Q: The target is a bacterial zinc finger/thioredoxin putative domain-containing protein.

Target sequence: MSSETVMKWIEAGKSIATDPTIKVLCPVCQKTYLQVTDISNENNPSEIERQMLCNKCGAFNALRLTR

Starting minibinder: GPAYNYVLYAEGGEIKAKDPADLSPRQKKILARAQEIAEKYLPDPIDRYRFIYYATEALFAKSPKEREEVYKRYKKINPEKAWLLEEIIKLIEA

The two are predicted to dock like this:
């Protein structure tokens, strides 16, 4: 496999890093939008983990971002 | 074959990915073990994929300190099963 899927993840990451509300199809299944959740770091509040989950196929990724 | 995740990261204003295919043979064996553990202990597929993501991030981490940070992030989302990732980290650092 490999892949075109990595390019879709990179493009999803670019879009969602800029705006967490952008609707981006799951790079793996292409059947539903990624659900986005931000988790803050209490020890460094300027940092967040922006999580991307497909609740249909379970695909998951995350970015560590600074606000 | 078993599911695996690319690990996205930001560097220099770009979004890039780490590919599990680039792991060493020893690291790939640990990832396969993580997949077996996930199947045995995590009945929800979403929990399995998230666990595999953090196990993969731990494999790419370059130090025990970085792996401890990976563990802390996973523990926030699955505190009752975080011990599963701790077992994988023990294998990595053995």
């Amino acid at each position: 496999m490999s892949s075109e899927t990595v390019m879709k993840w990179i493009e999803a990451g670019k879009s969602i890093a800029t705006d967490p509300t952008i609707k981006v199809l799951c790079p793996v299944c292409q059947k539903t939008y990624l659900q986005v959740t931000d988790i803050s770091n209490e020890n460094n509040p300027s940092e967040i983990e922006r999580q991307m989950l497909c609740n249909k196929c379970g695909a998951f990724n995350a970015l560590r971002l600074t606000r | 074959g078993p599911a695996y995740n690319y690990v996205l990261y930001a560097e220099g204003g770009e979004i890039k990915a780490k590919d599990p295919a680039d792991l060493s043979p020893r690291q790939k064996k640990i990832l396969a073990r993580a997949q077996e553990i996930a199947e045995k202990y995590l009945p929800d597929p979403i929990d399995r994929y998230r666990f595999i993501y953090y196990a993969t991030e731990a494999l790419f981490a370059k130090s025990p300190k970085e792996r401890e940070e990976v563990y802390k992030r996973y523990k926030k989302i699955n505190p009752e099963k975080a011990w599963l990732l701790e077992e994988i980290i023990k294998l990595i650092e053995a």

A: All structures and outcomes here are computed predictions, untested by experiment.

Q: The first mutant combines binder substitutions N5H, K16R and Y54W. N5 hydrogen-bonds to the target's F60 backbone, K16 grazes target I10, and Y54 lies against target E49 and F60, hydrogen-bonding to E49 and Q51. Should these go into affinity maturation?

A: No; they seem to undermine predicted binding severely. The binder shifts, H5 and R16 find no stable partner, and W54 only brushes target R64. Lost hydrogen bonds may contribute, but no single substitution can be blamed.

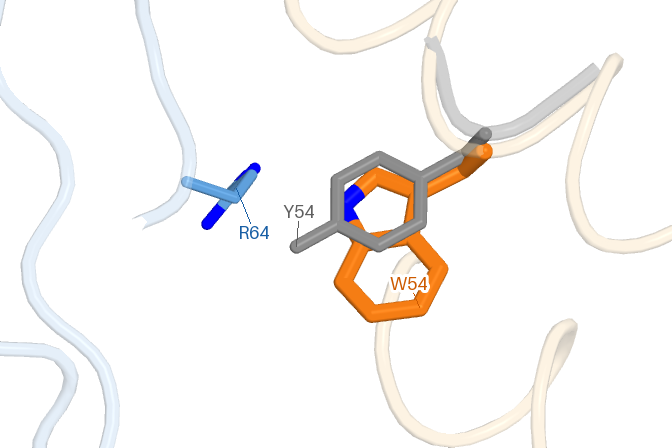
Y54W near target R64, with the old binder overlaid on the new pose (old side chain gray, new orange, target blue). Each close-up shows one of several predicted models, with close polar atoms joined by dashes; some don't hold up in repeat predictions, and the text doesn't count them.

Q: Binder Y53 rests on target F60, N61 and A62, hydrogen-bonding to the A62 backbone. Will the target be bound less tightly after Y53K?

A: Yes, far less tightly in the prediction. Lysine keeps only F60, probably because a flexible chain covers this strand less well than a ring.

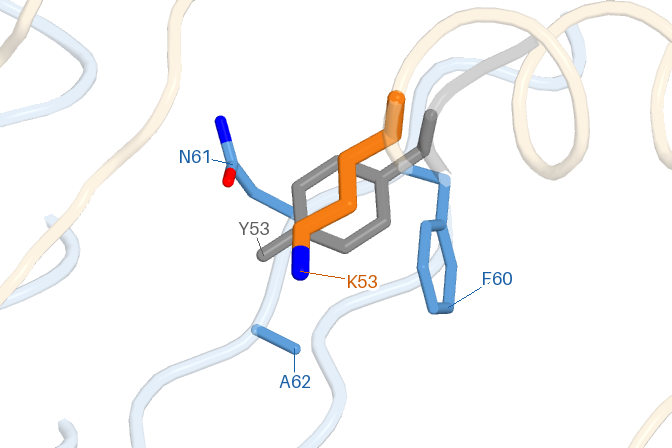
Y53K with target F60, N61 and A62.

Q: Binder L8 nestles among target W9, I10, N61 and L63, with a backbone hydrogen bond to N61, and K76 bonds to the target's S40 backbone. Does a mutant with L8T, Y54N and K76T outperform the working design?

A: No, it is predicted to underperform badly. The binder repositions, T8 merely skims target L63 and R64, and N54 and T76 lose their partners. The shorter side chains plausibly cannot reach.

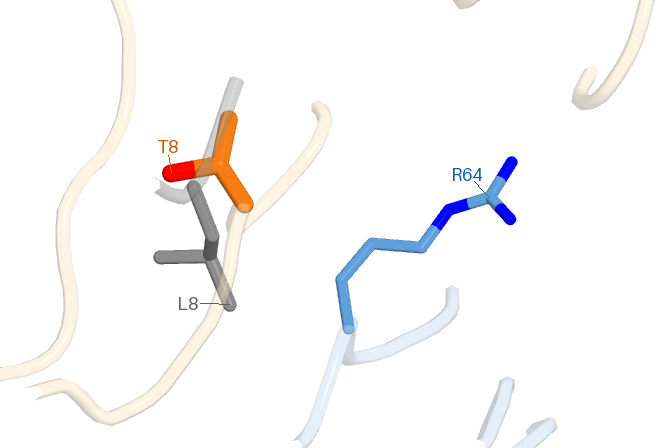
L8T near target R64, with the old binder overlaid on the new pose.

Q: Binder Y9 grazes target L63, R50 leans on target F60, and K76 bonds to target S40. Could Y9G, R50D and K76Q cost the binder some grip?

A: Yes, the predicted grip loosens sharply. No reliable binding arrangement emerges, so contacts cannot explain why.

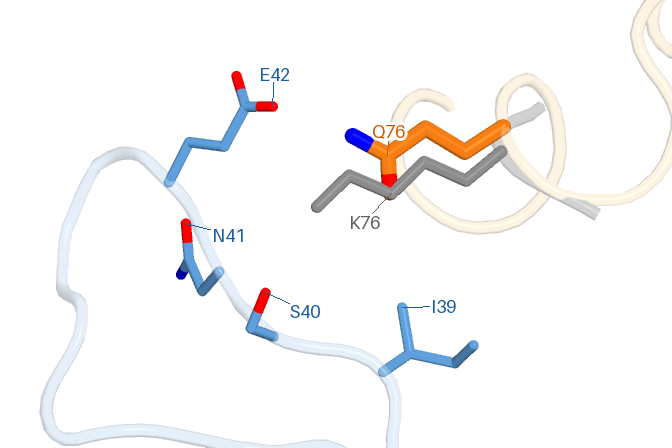
K76Q overlaid on the earlier design's pose, near target S40, N41 and E42.

Q: Binder E57 forms a salt bridge with target R64 but sits near the like-charged target E49. Is E57N worth taking forward?

A: No; predicted binding suffers greatly. N57 holds no lasting contact, suggesting that the salt bridge outweighs any repulsion.

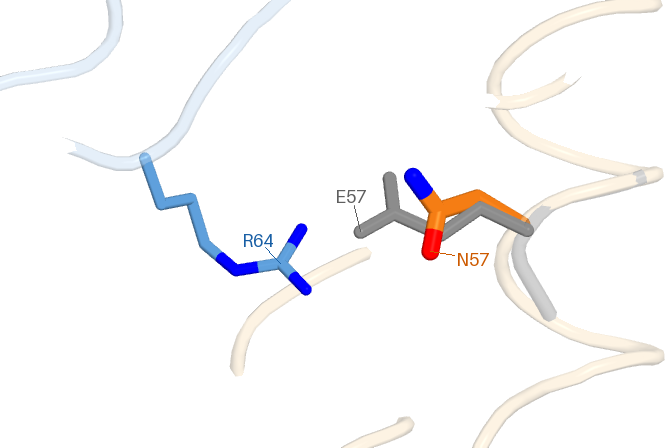
E57N with target R64.

Q: Binder Y6, in a loop, touches target T5 and V6, and its backbone hydrogen-bonds to target N61. Is binding less tight after Y6P?

A: No, about equally tight in the prediction. Proline meets target M1, V6 and W9 and preserves the backbone bond, so tyrosine appears dispensable.

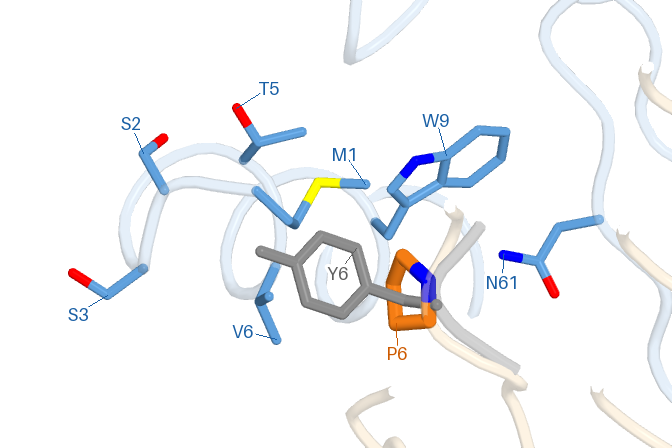
Y6P with target M1, T5, V6, W9 and N61.

Q: Does Y6N, replacing that same tyrosine, beat the working design?

A: No, predicted performance is on par. Asparagine touches target M1 and W9, and the N61 bond again survives, probably mattering more than the side chain. The starting sequence remains the working design.

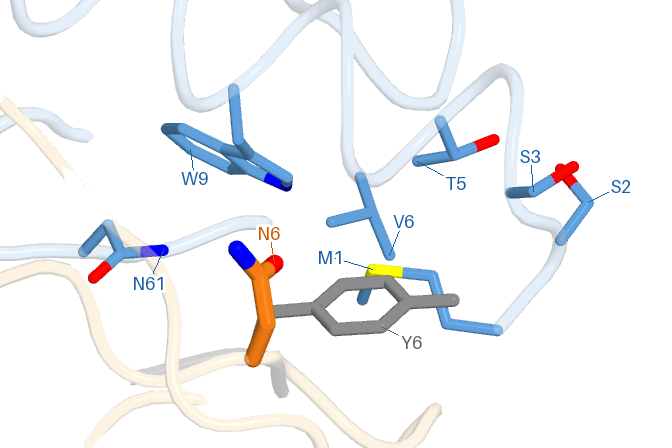
Y6N with target M1, W9 and N61.

Q: Binder N5, R50 and Y54 all contact target F60, and Y54 also bonds to target E49 and Q51. Could N5Y, R50V and Y54R loosen the grip?

A: No, the modelled grip stays about as before, and they are not adopted. Y5 has no stable partner, V50 still covers F60, and R54 forms a salt bridge with E49, which may offset the lost tyrosine contacts.

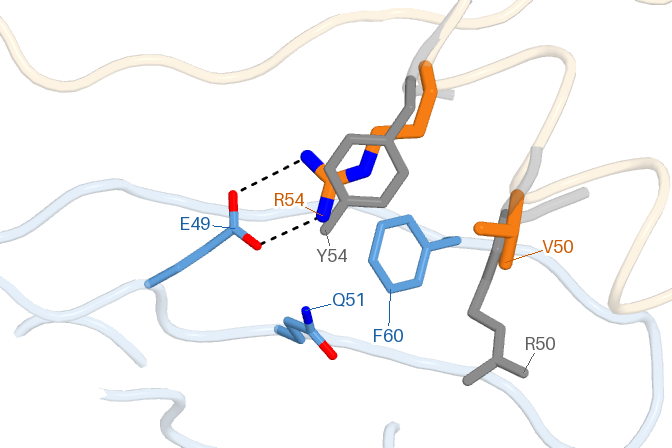
Y54R and R50V with target E49, Q51 and F60.

Q: Binder L8 sits among target W9, I10, N61 and L63. Should L8M go into affinity maturation?

A: No; it seems to weaken predicted binding greatly. Methionine loses I10 and the backbone bond to N61. Leucine's branched shape likely matters beyond its hydrophobicity.

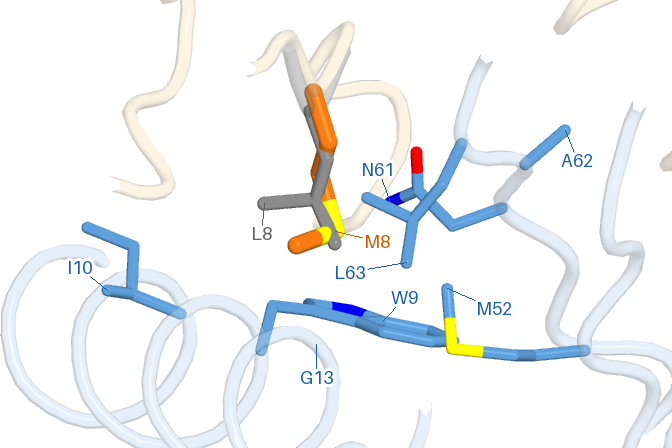
L8M with target W9, I10, N61 and L63.

Q: Binder Y6 touches target T5, V6 and N61, R50 touches target F60, and Y53 spans target F60 to A62. Will Y6P, R50K and Y53H make binding less tight?

A: No, tighter by prediction, and this mutant becomes the working design. P6 meets target V6 and W9, K50 keeps F60, and H53 holds a ring against F60 and N61 without the A62 bond. Binder N5 switches its hydrogen bond from F60 to W9. Y6P alone changed little, and the gain cannot be assigned to one substitution.

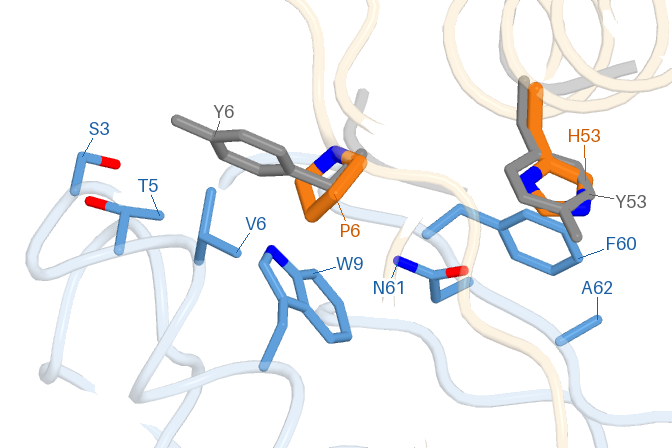
Y6P and Y53H with target V6, W9, F60, N61 and A62.

Q: Binder E57 pairs with target R64, K76 bonds to target S40, and I77 grazes target Q51. Do E57N, K76H and I77L improve on the working design?

A: No, the mutant is predicted to fall far short. L77 reaches target I39, but H76 only skims S40 and the salt bridge disappears. E57N, already damaging alone, is a likely contributor.

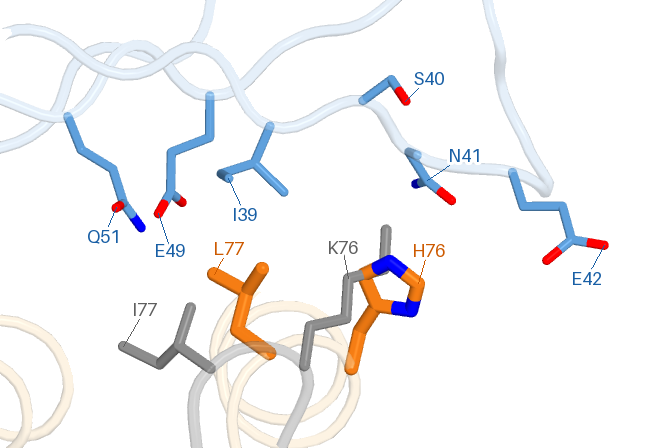
K76H and I77L with target I39, S40 and Q51.

Q: Binder D19 brushes target V6, Y54 bonds to target E49 and Q51, and R73 bridges to E49 while lying against target R64. Could D19L, Y54F and R73S cost some grip?

A: Yes, the predicted grip loosens. L19 settles on V6, F54 keeps E49 and F60 without hydrogen bonds, and S73 hydrogen-bonds to E49 and R64. Losing the hydroxyl and salt bridge may outweigh those gains.

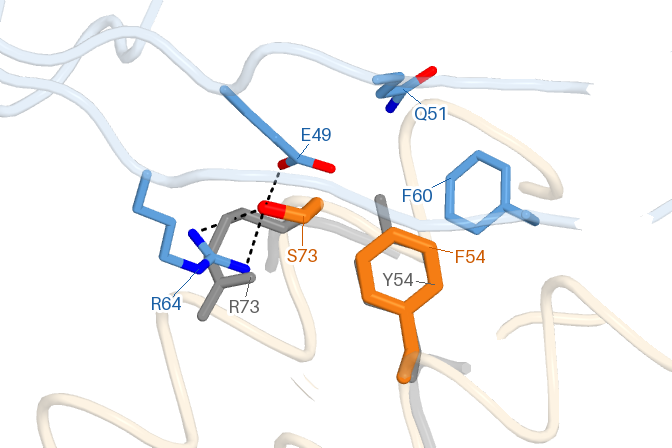
Y54F and R73S with target E49, Q51, F60 and R64.

Q: Should E57T, at the binder's salt bridge to target R64, go forward?

A: No; it seems to undermine predicted binding. Threonine hardly reaches R64. As with asparagine, a shorter, neutral side chain appears a poor partner for arginine.

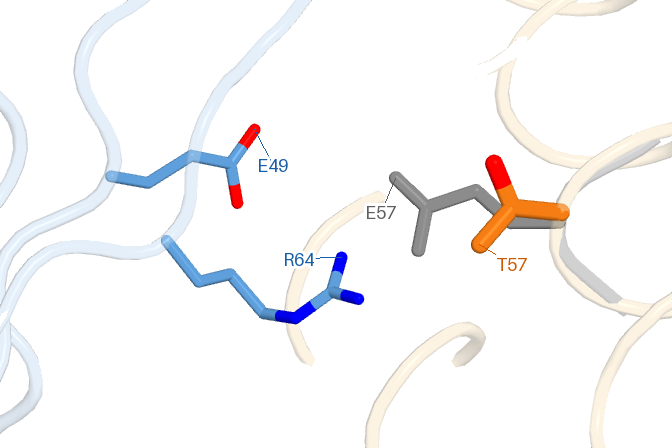
E57T with target E49 and R64.

Q: Binder N5 now rests on target W9 and hydrogen-bonds to it. Is the target held less tightly after N5Q?

A: No, more tightly in the prediction, so N5Q joins the working design. Glutamine keeps the hydrogen bond without the packing. Its extra length might ease the geometry, but the contacts do not explain the gain.

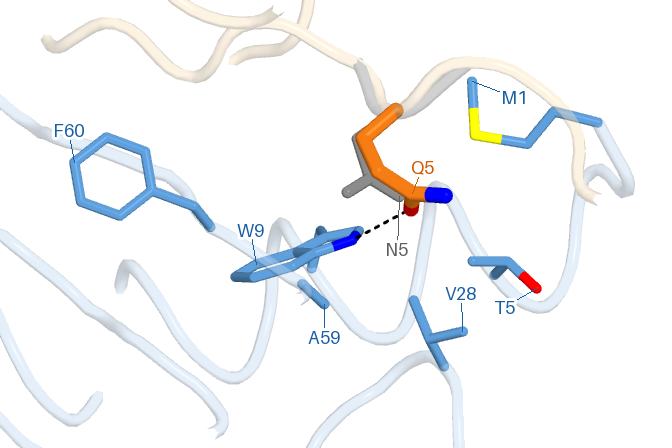
N5Q with target W9 and F60.

Q: Binder I77 lightly touches target I39 and Q51. Does the I77Q mutant outperform the working design?

A: No, it is predicted to be on par, and I77 stays. Glutamine adds hydrogen bonds to target E49 and Q51, perhaps only repaying the cost of shedding water.

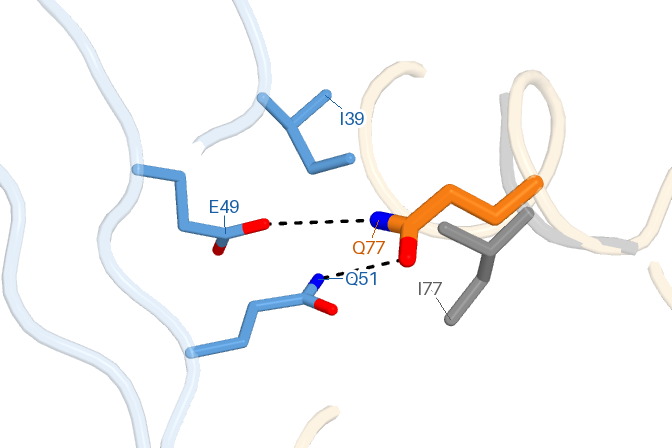
I77Q with target I39, E49 and Q51.

Q: Binder I15 lies against target G13, K14 and L63. Could I15K weaken the grip?

A: Yes, the modelled grip loosens greatly. Lysine retains only K14, and binder Q5 loses its bond to target W9. A positive charge probably suits neither the nonpolar patch nor the neighboring lysine.

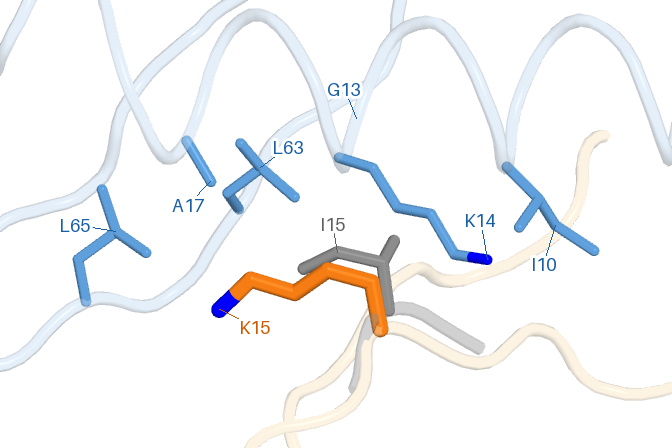
I15K with target G13, K14 and L63.

Q: Binder P6 touches target M1, V6 and W9, L8 touches target W9, I10 and L63, both bond to target N61, and K50 covers target F60. Should P6Y, L8W and K50M go into affinity maturation?

A: No; predicted binding deteriorates badly, with no dependable placement of the binder. Tryptophan may overcrowd leucine's site, though the substitutions cannot be separated.

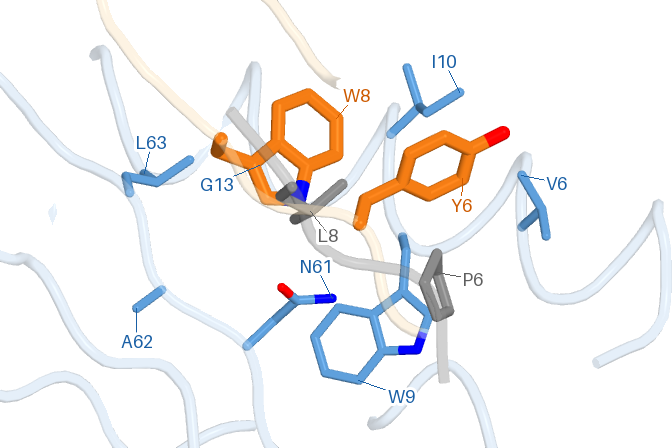
L8W and P6Y with target V6, W9, I10, N61 and L63.

Q: Which design is best overall?

A: The one carrying N5Q, Y6P, R50K and Y53H, which has a confidently modelled interface and is predicted to bind better than the start.

Final sequence: GPAYQPVLYAEGGEIKAKDPADLSPRQKKILARAQEIAEKYLPDPIDRYKFIHYATEALFAKSPKEREEVYKRYKKINPEKAWLLEEIIKLIEA

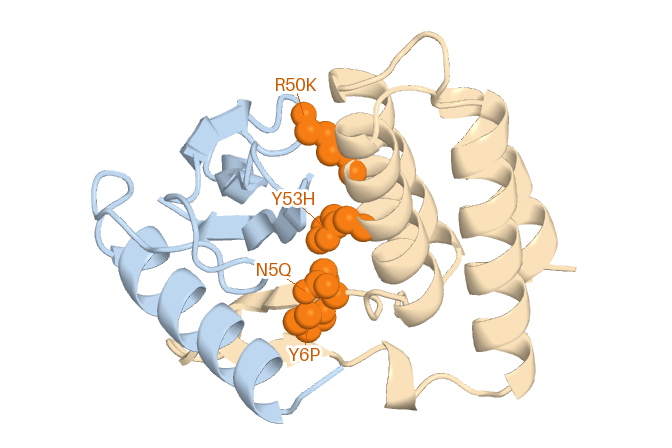
The final complex, with the target pale blue, the binder pale orange and changed side chains as orange spheres.

Q: What does this target want from a binder?

A: The predictions favor branched hydrophobic residues, binder L8 and I15, on the patch around target W9, I10, G13 and L63, with backbone hydrogen bonds from binder positions 6 and 8 to target N61. Position 6 accepts varied side chains, while glutamine at 5 suits target W9.

Against target F60, they favor a ring at binder position 53, and position 50 appears to tolerate arginine, lysine or valine. Binder E57 should keep its charge for target R64. Target E49 seems to want polar or positive partners, supplied by binder Y54 and R73, and binder K76 reaches the target's S40 backbone, although these three were only changed in combinations.

The predictions argue against methionine at binder position 8, lysine at 15 or 53, and short neutral residues at 57.